# Antibody Fv mutations against a bacterial DUF2283 domain-containing protein

Target, a bacterial DUF2283 domain-containing protein: MRITYDTQADALYIQLREGKFVRNQEVAEGVILDIGEGDVLLGIEILEASTRLSPGDLARVEVLMPLEWVSTSS

Starting Fv, with heavy (H:) and light (L:) chains each numbered sequentially: VH: EVQLVQSGAEVKKPGSSVKVSCKASGGTFSDVILSWVRQAPGQGLEWMGVIIPFEDYTDYAQKFQGRVTITADESTSTAYMELSSLRSEDTAVYYCARSHVGMPFGVFFYWGQGTLVTVSS VL: NFMLTQPHSVSESPGKTVTISCTRSSGGKNSFYAQWYQQRPGSAPTTVIYRGKYRLSGVPDRFSGSIDSSSNSASLTISGLKTEDEADYYCQSYDFSTLKNVFGGGTKLTVL

Predicted starting complex, target first:
């Protein structure tokens, strides 16, 4: 999973999978799904990200997972 | 800051080919999504095609299919557009335009300065 | 495949408000998202609005965009019009049925 932020567009991207892009779909104000072949979710666009998220949230990502799940997935 | 710097103006004869370069700076070229757009004198903008180097993907407008080739060299951060079998109606300014990472097909955030190609006998 | 239709020209006085329309000939199943580009004489295009209404950094807030999905149209609105706004304006969108980018014909804005 790759997260990027473009300061000129004020847009955050969460890339979930690689694949051939087919369409996008706005599911809420400024929240857009990028959908690929076979209805696979490729990523999530968050527009006006500095307004929708705090500046601290843009600089910080936490992944809170149970240790038992981490053990079974590695 | 992202910048796109294109090669200089060219004068070509009908039936020849032209290869225009677009050097990207101020970012990571491996994540670039880059289109070519042309504009004939006094006319509107016309999309020609796109390259996505990290997906090994190209696509072209039907009008140019078979005459246009878009390539990229990641080691020099440079994309190229080659148009063959030139005719007088190919006289235009050719722009490269860059999409944001993760928006491969919809939005051109950055534009090159343009390259005038004149096709005359 | 769809086309984007813009008025050929619009004009208005400094300080006033102008609206430039962009109509998509068919919408299919996908939401209409229009980008707007400004091209001053002799210059490369620059991006003003993306995804219907979002301004790029450095674009004055007197530029705004909107989408009317019921009519398959987008609008670029410029309030407090300045002489420096005199330019050609292009809308553009992605055609999901052909996987191609489509530009409107452009609108010449004259500030009188």
């Amino acid at each position: 999973m790759r997260i990027t932020y473009d300061t000129q567009a004020d847009a955050l991207y969460i890339q979930l999978r690689e694949g051939k892009f087919v369409r996008n779909q706005e599911v809420a104000e400024g929240v857009i799904l990028d959908i690929g072949e076979g209805d696979v979710l490729l990523g999530i666009e968050i527009l006006e990200a500095s307004t929708r998220l705090s500046p601290g949230d843009l600089a910080r990502v936490e992944v809170l997972m149970p240790l038992e799940w981490v053990s079974t997935s590695s | 800051e992202v910048q796109l710097v294109q090669s200089g103006a060219e004068v070509k004869k009908p039936g020849s080919s032209v290869k225009v370069s677009c050097k990207a700076s101020g970012g990571t070229f491996s994540d670039v999504i880059l289109s070519w757009v042309r504009q004939a004198p006094g006319q509107g903008l016309e999309w020609m095609g796109v390259i996505i180097p990290f997906e090994d993907y190209t696509d072209y407008a039907q009008k140019f299919q078979g005459r246009v080739t878009i390539t990229a060299d990641e080691s020099t951060s440079t994309a190229y557009m080659e148009l063959s079998s030139l005719r007088s109606e190919d006289t235009a300014v050719y722009y490269c335009a860059r999409s944001h990472v993760g928006m491969p097909f919809g939005v051109f955030f950055y534009w090159g300065q343009g390259t005038l190609v004149t096709v005359s006998s | 495949n769809f086309m984007l239709t813009q008025p050929h020209s619009v004009s208005e006085s400094p300080g006033k408000t102008v609206t430039i329309s962009c109509t998509r000939s068919s919408g299919g199943k996908n939401s209409f998202y229009a980008q707007w580009y400004q091209q001053r004489p002799g210059s490369a295009p620059t991006t003003v609005i993306y995804r219907g209404k979002y301004r790029l950094s450095g674009v004055p807030d007197r530029f705004s965009g909107s989408i009317d999905s019921s009519s398959n149209s987008a609008s670029l609105t410029i309030s407090g019009l300045k002489t420096e706004d005199e330019a050609d304006y292009y809308c553009q969108s992605y055609d999901f049925s052909t996987l191609k980018n489509v530009f409107g014909g452009g609108t010449k804005l004259t500030v009188l």

All structures and binding effects described here are predicted by computation, not measured in a laboratory.

Candidate 1. H:Phe105Ile/H:Tyr110Asp/L:Arg51Ser/L:Phe96Ile is predicted to leave the binder holding the target less tightly. In the starting design, both phenylalanines touch target Phe21, H:Tyr110 hydrogen-bonds to target Asp6 and Gln8, and L:Arg51 forms a salt bridge with target Glu45. The mutant cannot be placed reliably on the target, so loss of these interactions is only a plausible explanation. The starting design remains the parent sequence.

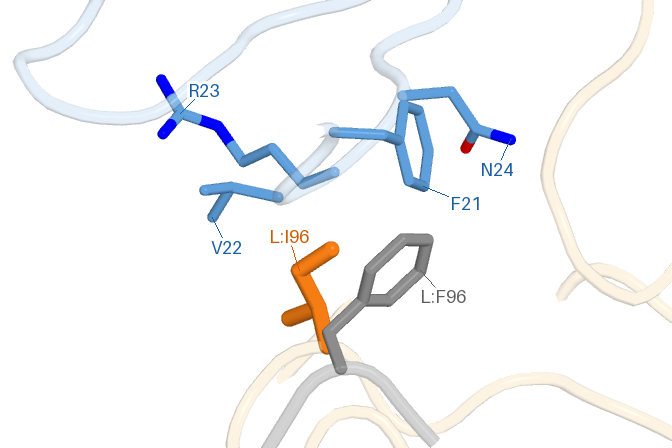
L:Phe96Ile beside target Phe21, Val22, Arg23 and Asn24, with the old side chain gray, the new one orange and target residues blue. Each close-up shows one of several predicted models, with close polar atoms joined by dashes; the discussion ignores those that don't recur across predictions.

Candidate 2. A change is made to the binder: H:His100Tyr/L:Tyr33Asn. Predicted binding is about the same. In CDR-H3, the histidine only grazes target Asp6, whereas the larger tyrosine rests against Asp6, Ala9 and Ala11. In CDR-L1, the short asparagine gives up the packing and hydrogen bond with target Glu26. Gain and loss may cancel, and neither mutation is kept.

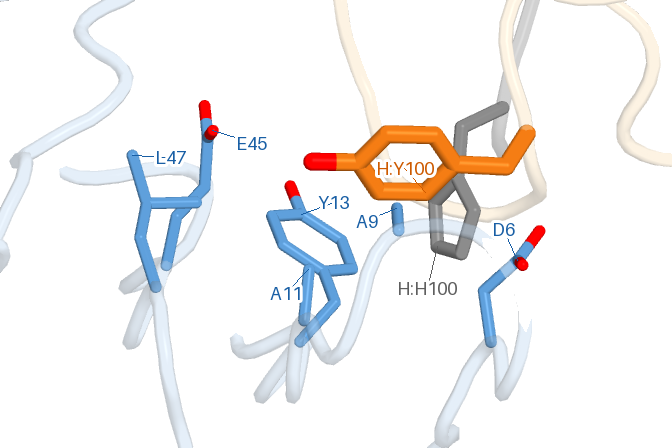
H:His100Tyr with target Asp6, Ala9, Ala11 and Tyr13.

Candidate 3. With H:Val101Thr/L:Tyr50Ile/L:Tyr94Arg, the modelled association seems to hold. H:Thr101 makes a backbone hydrogen bond to target Thr4. L:Ile50, lacking a hydroxyl, loses the bond to the backbone of target Ala9 and scarcely reaches Leu47, while L:Arg94 loses a marginal contact with target Phe21. New hydrogen bonds along CDR-H3 may offset the light-chain losses. The parent sequence stays.

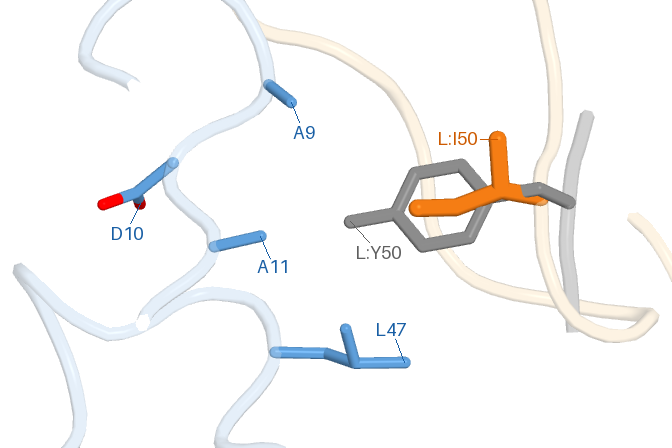
L:Tyr50Ile with target Ala9, Asp10, Ala11 and Leu47.

Candidate 4. Following H:Glu55Tyr/H:Met103Phe/L:Tyr33Phe/L:Leu99Gln, predicted affinity increases relative to the parent sequence. H:Glu55 sits near the like charge of target Glu18, whereas the neutral tyrosine lies against that residue and hydrogen-bonds to Gln15. H:Phe103 exchanges methionine's contact with target Tyr13 for Ala11, Glu45 and Leu47. L:Phe33 trades target Glu26 for Asn24 and Ile32, and L:Gln99 bonds to the backbone of target Phe21. Charge relief and better packing may both contribute, and all four mutations are carried forward.

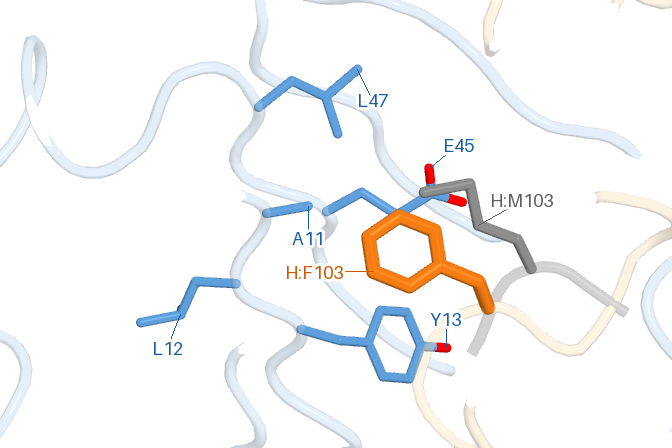
H:Met103Phe with target Ala11, Tyr13, Glu45 and Leu47.

Candidate 5. The binder with H:His100Gln/L:Leu56Tyr is predicted to match the parent sequence. Glutamine loosens the histidine's contact with target Thr4, while the tyrosine in CDR-L2 keeps leucine's contact with target Ala9 and extends to Gln8. These small shifts appear either to balance or to matter little, and neither mutation is retained.

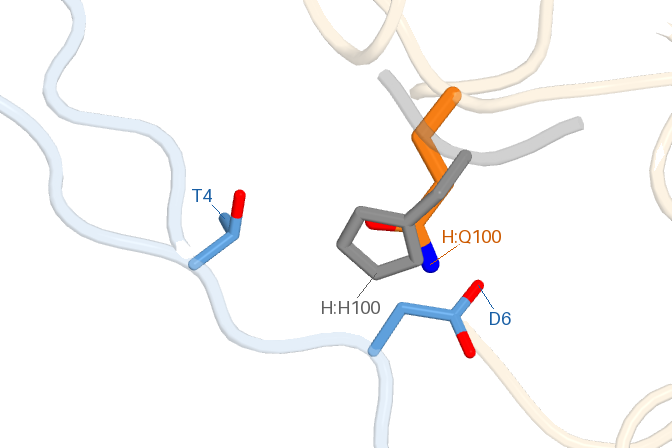
H:His100Gln with target Thr4 and Asp6.

Candidate 6. L:Phe96Ser is expected to leave binding about as tight as before. The CDR-L3 phenylalanine lies along target Phe21 through Asn24. Serine reaches only Phe21 and Val22 of that stretch, but hydrogen-bonds to the Val22 backbone. A polar bond apparently can stand in for some of the ring's surface contact. The parent sequence keeps phenylalanine.

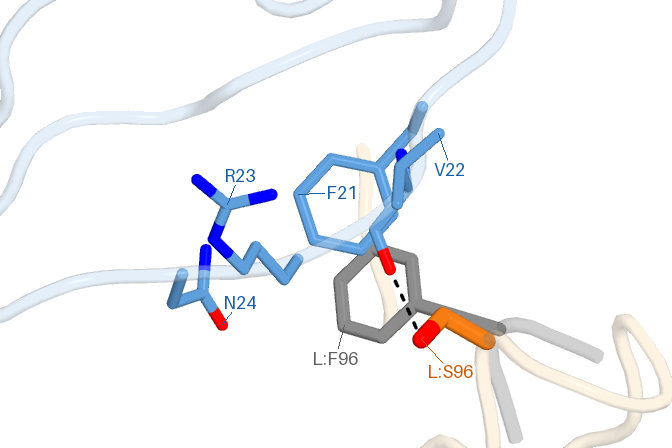
L:Phe96Ser with target Phe21, Val22, Arg23 and Asn24.

Candidate 7. The binder receives H:Phe105His/L:Phe33Tyr. The computed outcome is essentially no change in binding. The more polar H:His105 loses contact with target Phe21. L:Tyr33 regains its hydrogen bond to target Glu26 but leaves Ile32, suggesting that either aromatic residue can serve at L:33 in this setting. Neither mutation is adopted.

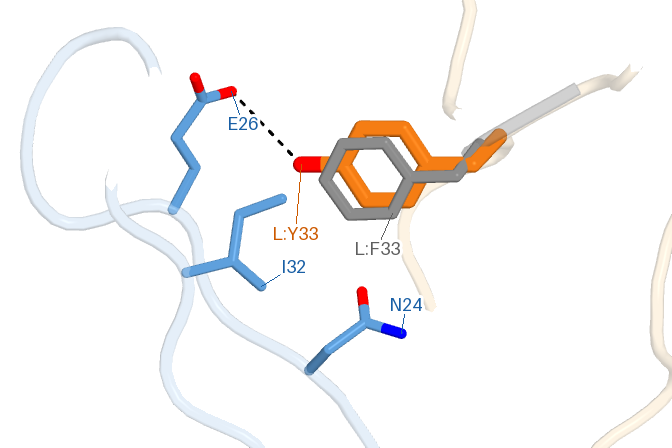
L:Phe33Tyr with target Asn24, Glu26 and Ile32.

Candidate 8. With H:Tyr57Thr/H:His100Leu/H:Phe109Trp, the modelled association improves. H:Phe109 touches target Ala9, and the broader tryptophan covers Asp6 and Ala11 as well. H:Leu100 leaves target Thr4 and just brushes Ala11, while H:57 has no lasting contact before or after. Nearby, H:Phe103 gains target Tyr13. Fuller coverage of the small alanines is a plausible cause, although the tryptophan is not tested alone. All three mutations enter the parent sequence.

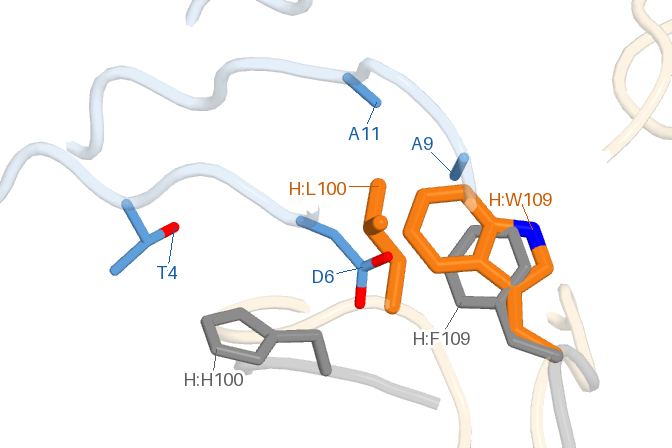
H:His100Leu/H:Phe109Trp with target Thr4, Asp6, Ala9 and Ala11.

Candidate 9. Following L:Leu56Val, predicted affinity rises above that of the parent sequence. The local contacts do not explain this: valine loses leucine's contact with target Ala9, and L:Tyr50 loses its bond to that residue's backbone. Elsewhere, H:Val2 gains a backbone hydrogen bond to target Gln8, H:Val101 meets target Asp6, and H:Phe105 meets target Asn24. The shorter side chain may let the heavy chain settle closer. The mutation is kept.

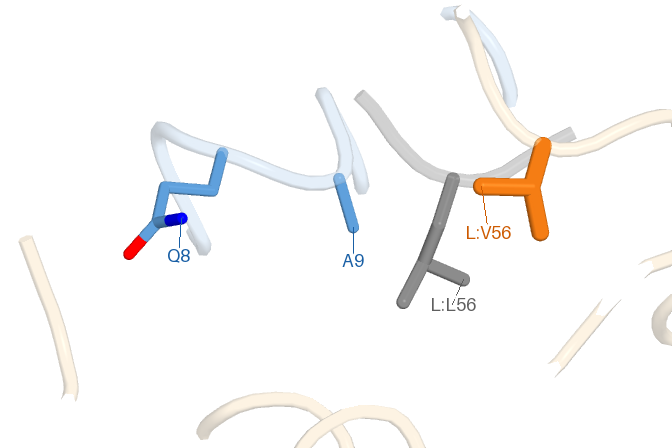
L:Leu56Val with target Gln8 and Ala9.

Candidate 10. The binder with H:Arg98Lys/H:Pro104Met/H:Tyr110Arg/L:Phe33Ser is predicted to fall far short of the parent sequence. H:Met104 loses proline's seat on target Tyr13 and Phe21, and L:Ser33 loses the ring's contacts with target Asn24, Glu26 and Ile32. H:Arg110 bonds to target Gln8 instead of Asp6, and H:Lys98 makes no stable contact. The backbone bonds from H:Val101 to target Thr4 and Asp6 also disappear, suggesting that CDR-H3 is displaced. The set is discarded.

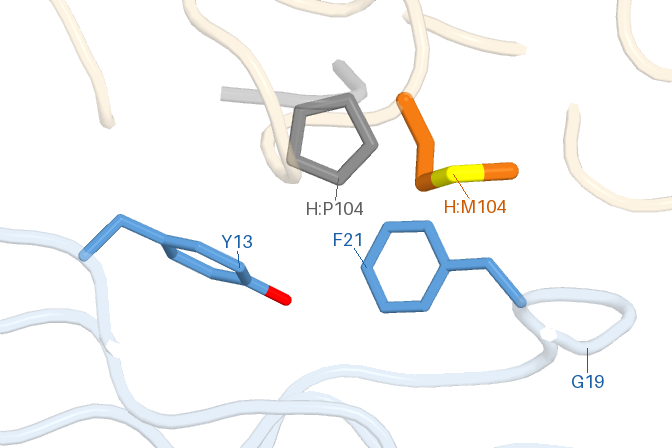
H:Pro104Met with target Tyr13, Gly19 and Phe21.

Candidate 11. L:Tyr54Phe leaves predicted binding about as tight as it was. Removing the hydroxyl costs the hydrogen bonds to target Glu26 and the Gly30 backbone, but the ring still lies against Gly30 and Leu47. L:Lys53 gains a salt bridge with target Glu26, which may compensate. The parent sequence retains tyrosine.

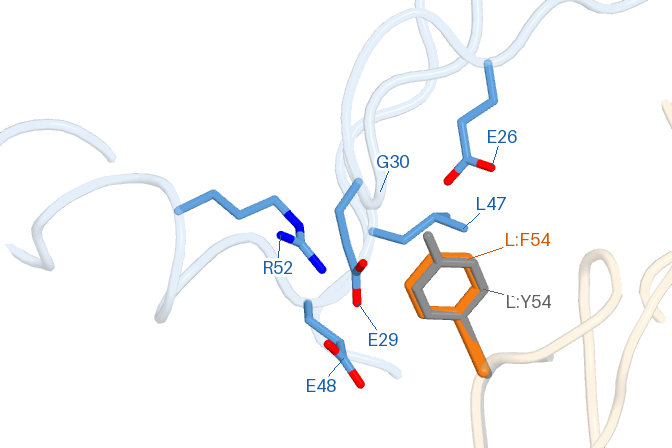
L:Tyr54Phe with target Glu26, Gly30, Leu47 and Glu48.

Candidate 12. The binder is changed by H:Tyr110Asn/L:Ser31Phe. The predicted outcome for binding is an improvement. H:Asn110 gives up tyrosine's hydrogen bond to target Asp6 and hardly reaches Gln8. Where L:Ser31 only skims target Asn24, phenylalanine lies across Gln25 and Glu26, and L:Phe33 also gains target Gln25. The added packing on this strand may outweigh the losses, which include the salt bridge from H:Asp31 to target Arg2. Neither mutation is tested alone, and both are carried forward.

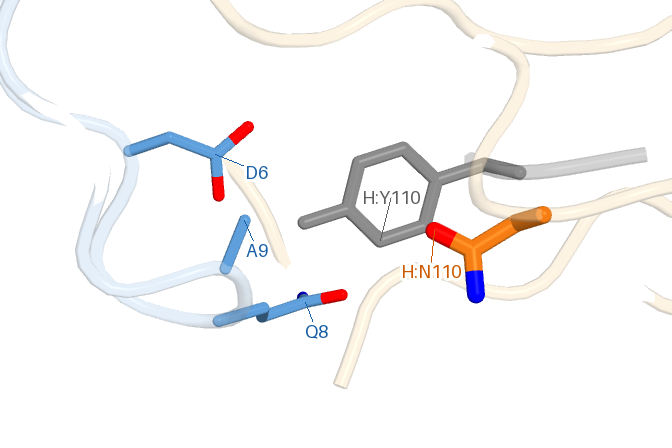
H:Tyr110Asn with target Asp6, Gln8 and Ala9.

Candidate 13. With L:Phe33Leu/L:Tyr50Gln, the modelled association deteriorates sharply. L:Phe33 spans target Asn24, Gln25, Glu26 and Ile32, of which leucine keeps only Asn24. L:Gln50 bonds to the backbone of target Ala9 but gives up the ring's contact with Leu47. Both positions lose their rings without net cost in candidates 2 and 3, so the penalty may reflect losing them together or the changed interface around them. The parent sequence stands.

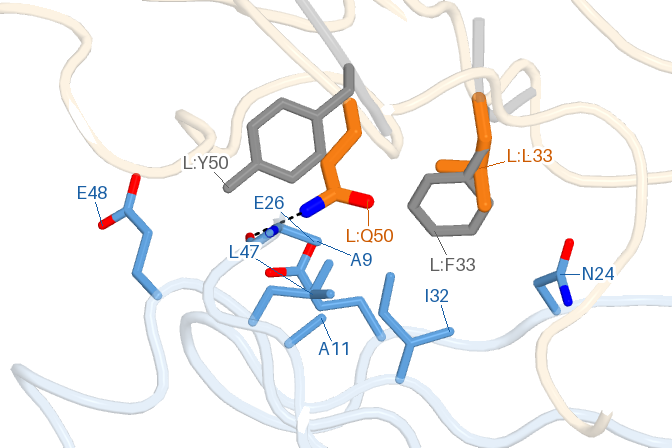
L:Phe33Leu/L:Tyr50Gln with target Ala9, Asn24, Glu26, Ile32 and Leu47.

Candidate 14. Following H:Phe54Gly/H:Phe103Pro/L:Arg51Tyr, computed affinity decreases relative to the parent sequence. Glycine removes the ring lying against target Arg2. H:Pro103 keeps target Tyr13 but trades Ala11, Glu45 and Leu47 for Phe21 and Asp34. L:Tyr51 replaces the salt bridge to target Glu45 with a hydrogen bond. H:Val101 also loses its backbone bonds, perhaps because proline reshapes the loop. Any of these could contribute, and no mutation is kept.

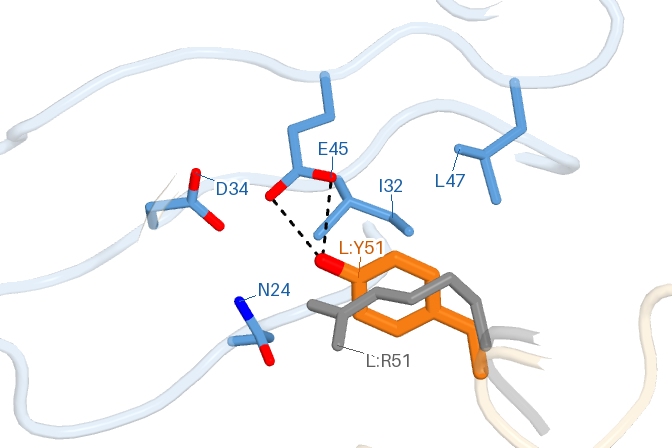
L:Arg51Tyr with target Asn24, Ile32, Glu45 and Leu47.

Candidate 15. The binder with H:Tyr55Phe/H:Phe103Trp/H:Phe105Met/L:Phe31Tyr is predicted to underperform the parent sequence by a wide margin. H:Phe55 cannot make tyrosine's hydrogen bonds to target Arg2 and Gln15. H:Met105 keeps target Phe21 but loses Asn24 and Asp34, and L:Tyr31 largely lifts off target Gln25 and Glu26. H:Trp103 touches the same residues as phenylalanine, though its bulk may shift its neighbors. These conservative-looking changes seem to add up to a poor fit, and they are dropped.

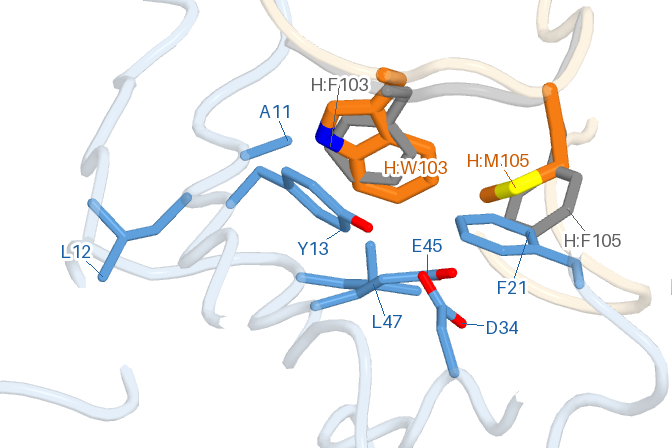
H:Phe103Trp/H:Phe105Met with target Ala11, Tyr13, Phe21, Asp34, Glu45 and Leu47.

Candidate 16. H:Pro104Arg is expected to leave the binder holding the target far less tightly. Arginine forms a salt bridge with target Glu18 and still touches Phe21, but loses proline's contact with Tyr13. L:Phe31 also comes away from target Gln25 and Glu26. This single mutation suggests that the compact, rigid proline sets a loop shape worth more than an added charge pair. Proline stays.

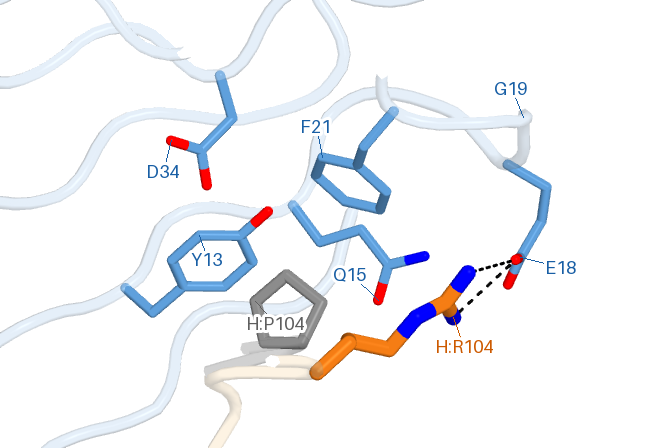
H:Pro104Arg with target Tyr13, Glu18 and Phe21.

Candidate 17. The binder takes on H:Gly102Phe/H:Phe103Arg/L:Phe33Tyr/L:Phe96Tyr. The outcome is a steep decline in predicted binding. H:Arg103 leaves target Ala11, Glu45 and Leu47, and H:Phe102 makes no more contact than glycine does. L:Tyr33 loses target Gln25 and Glu26, while L:Tyr96 gains a hydrogen bond to target Asn24 but loses Val22. The H:Val101 backbone bonds vanish again, so the added bulk and charge may distort CDR-H3. None of this is carried forward.

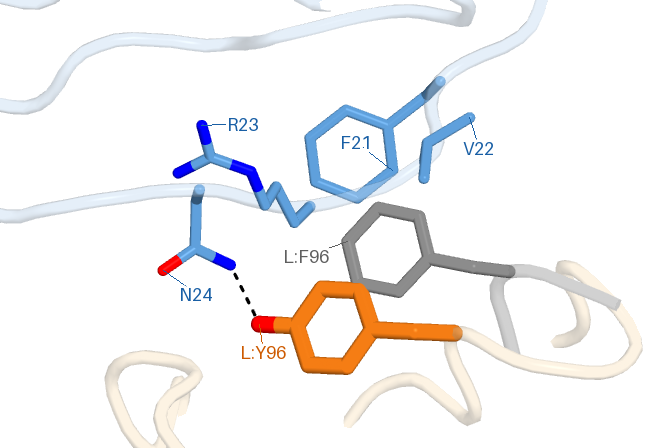
L:Phe96Tyr with target Phe21, Val22, Arg23 and Asn24.

Candidate 18. With H:Tyr55Asn, the modelled association appears to hold. Asparagine loses tyrosine's hydrogen bonds to target Arg2 and Gln15 and finds no lasting partner, while H:Asp31 recovers its salt bridge with target Arg2. The tyrosine's contacts therefore look replaceable. If this position contributes to the gain in candidate 4, removal of the negative charge may be what counts. The parent sequence is unchanged.

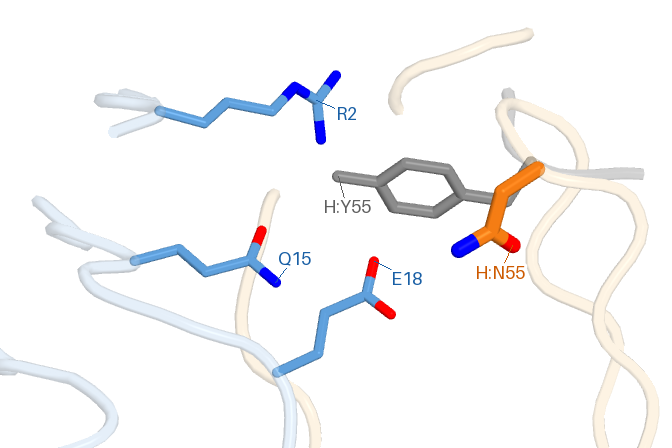
H:Tyr55Asn with target Arg2, Gln15 and Glu18.

The best design overall is candidate 12, which also carries the mutations of candidates 4, 8 and 9. It is predicted to bind far better than the starting Fv, and its interface is modelled with confidence.

Final sequence: VH: EVQLVQSGAEVKKPGSSVKVSCKASGGTFSDVILSWVRQAPGQGLEWMGVIIPFYDTTDYAQKFQGRVTITADESTSTAYMELSSLRSEDTAVYYCARSLVGFPFGVFWNWGQGTLVTVSS VL: NFMLTQPHSVSESPGKTVTISCTRSSGGKNFFFAQWYQQRPGSAPTTVIYRGKYRVSGVPDRFSGSIDSSSNSASLTISGLKTEDEADYYCQSYDFSTQKNVFGGGTKLTVL

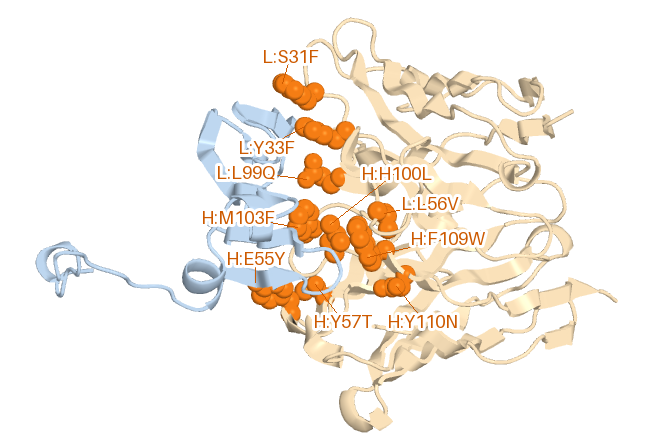
The whole final complex, with the target pale blue, the binder pale orange and side chains that differ from the start as orange spheres.

Against this target, the predictions favor a CDR-H3 that keeps its shape, with backbone hydrogen bonds from H:Val101 to target Thr4 and Asp6. Proline at H:104, against target Tyr13 and Phe21, has the most direct support. Grouped mutations point to phenylalanine at H:103 for target Ala11, Tyr13, Glu45 and Leu47, and to tryptophan at H:109 beside target Ala9. H:Phe105 covers target Phe21, Asn24 and Asp34, and a neutral polar residue suits H:55 near target Glu18.

On the light chain, the favored design lays L:Phe31 and L:Phe33 along the target strand from Asn24 to Glu26 and sets L:Tyr50 and an aromatic L:54 against target Leu47. It pairs L:Arg51 and L:Lys53 with target Glu45 and Glu29, respectively. Valine is preferred to leucine at L:56, while the L:54 hydroxyl and the rings at L:96 and H:55 each appear dispensable.

The predictions argue against arginine at H:104, even though it gains a salt bridge. Less directly, they disfavor combinations that crowd H:102, replace H:Phe103 or remove the charge at L:51, as well as stripping the rings from L:33 and L:50 together.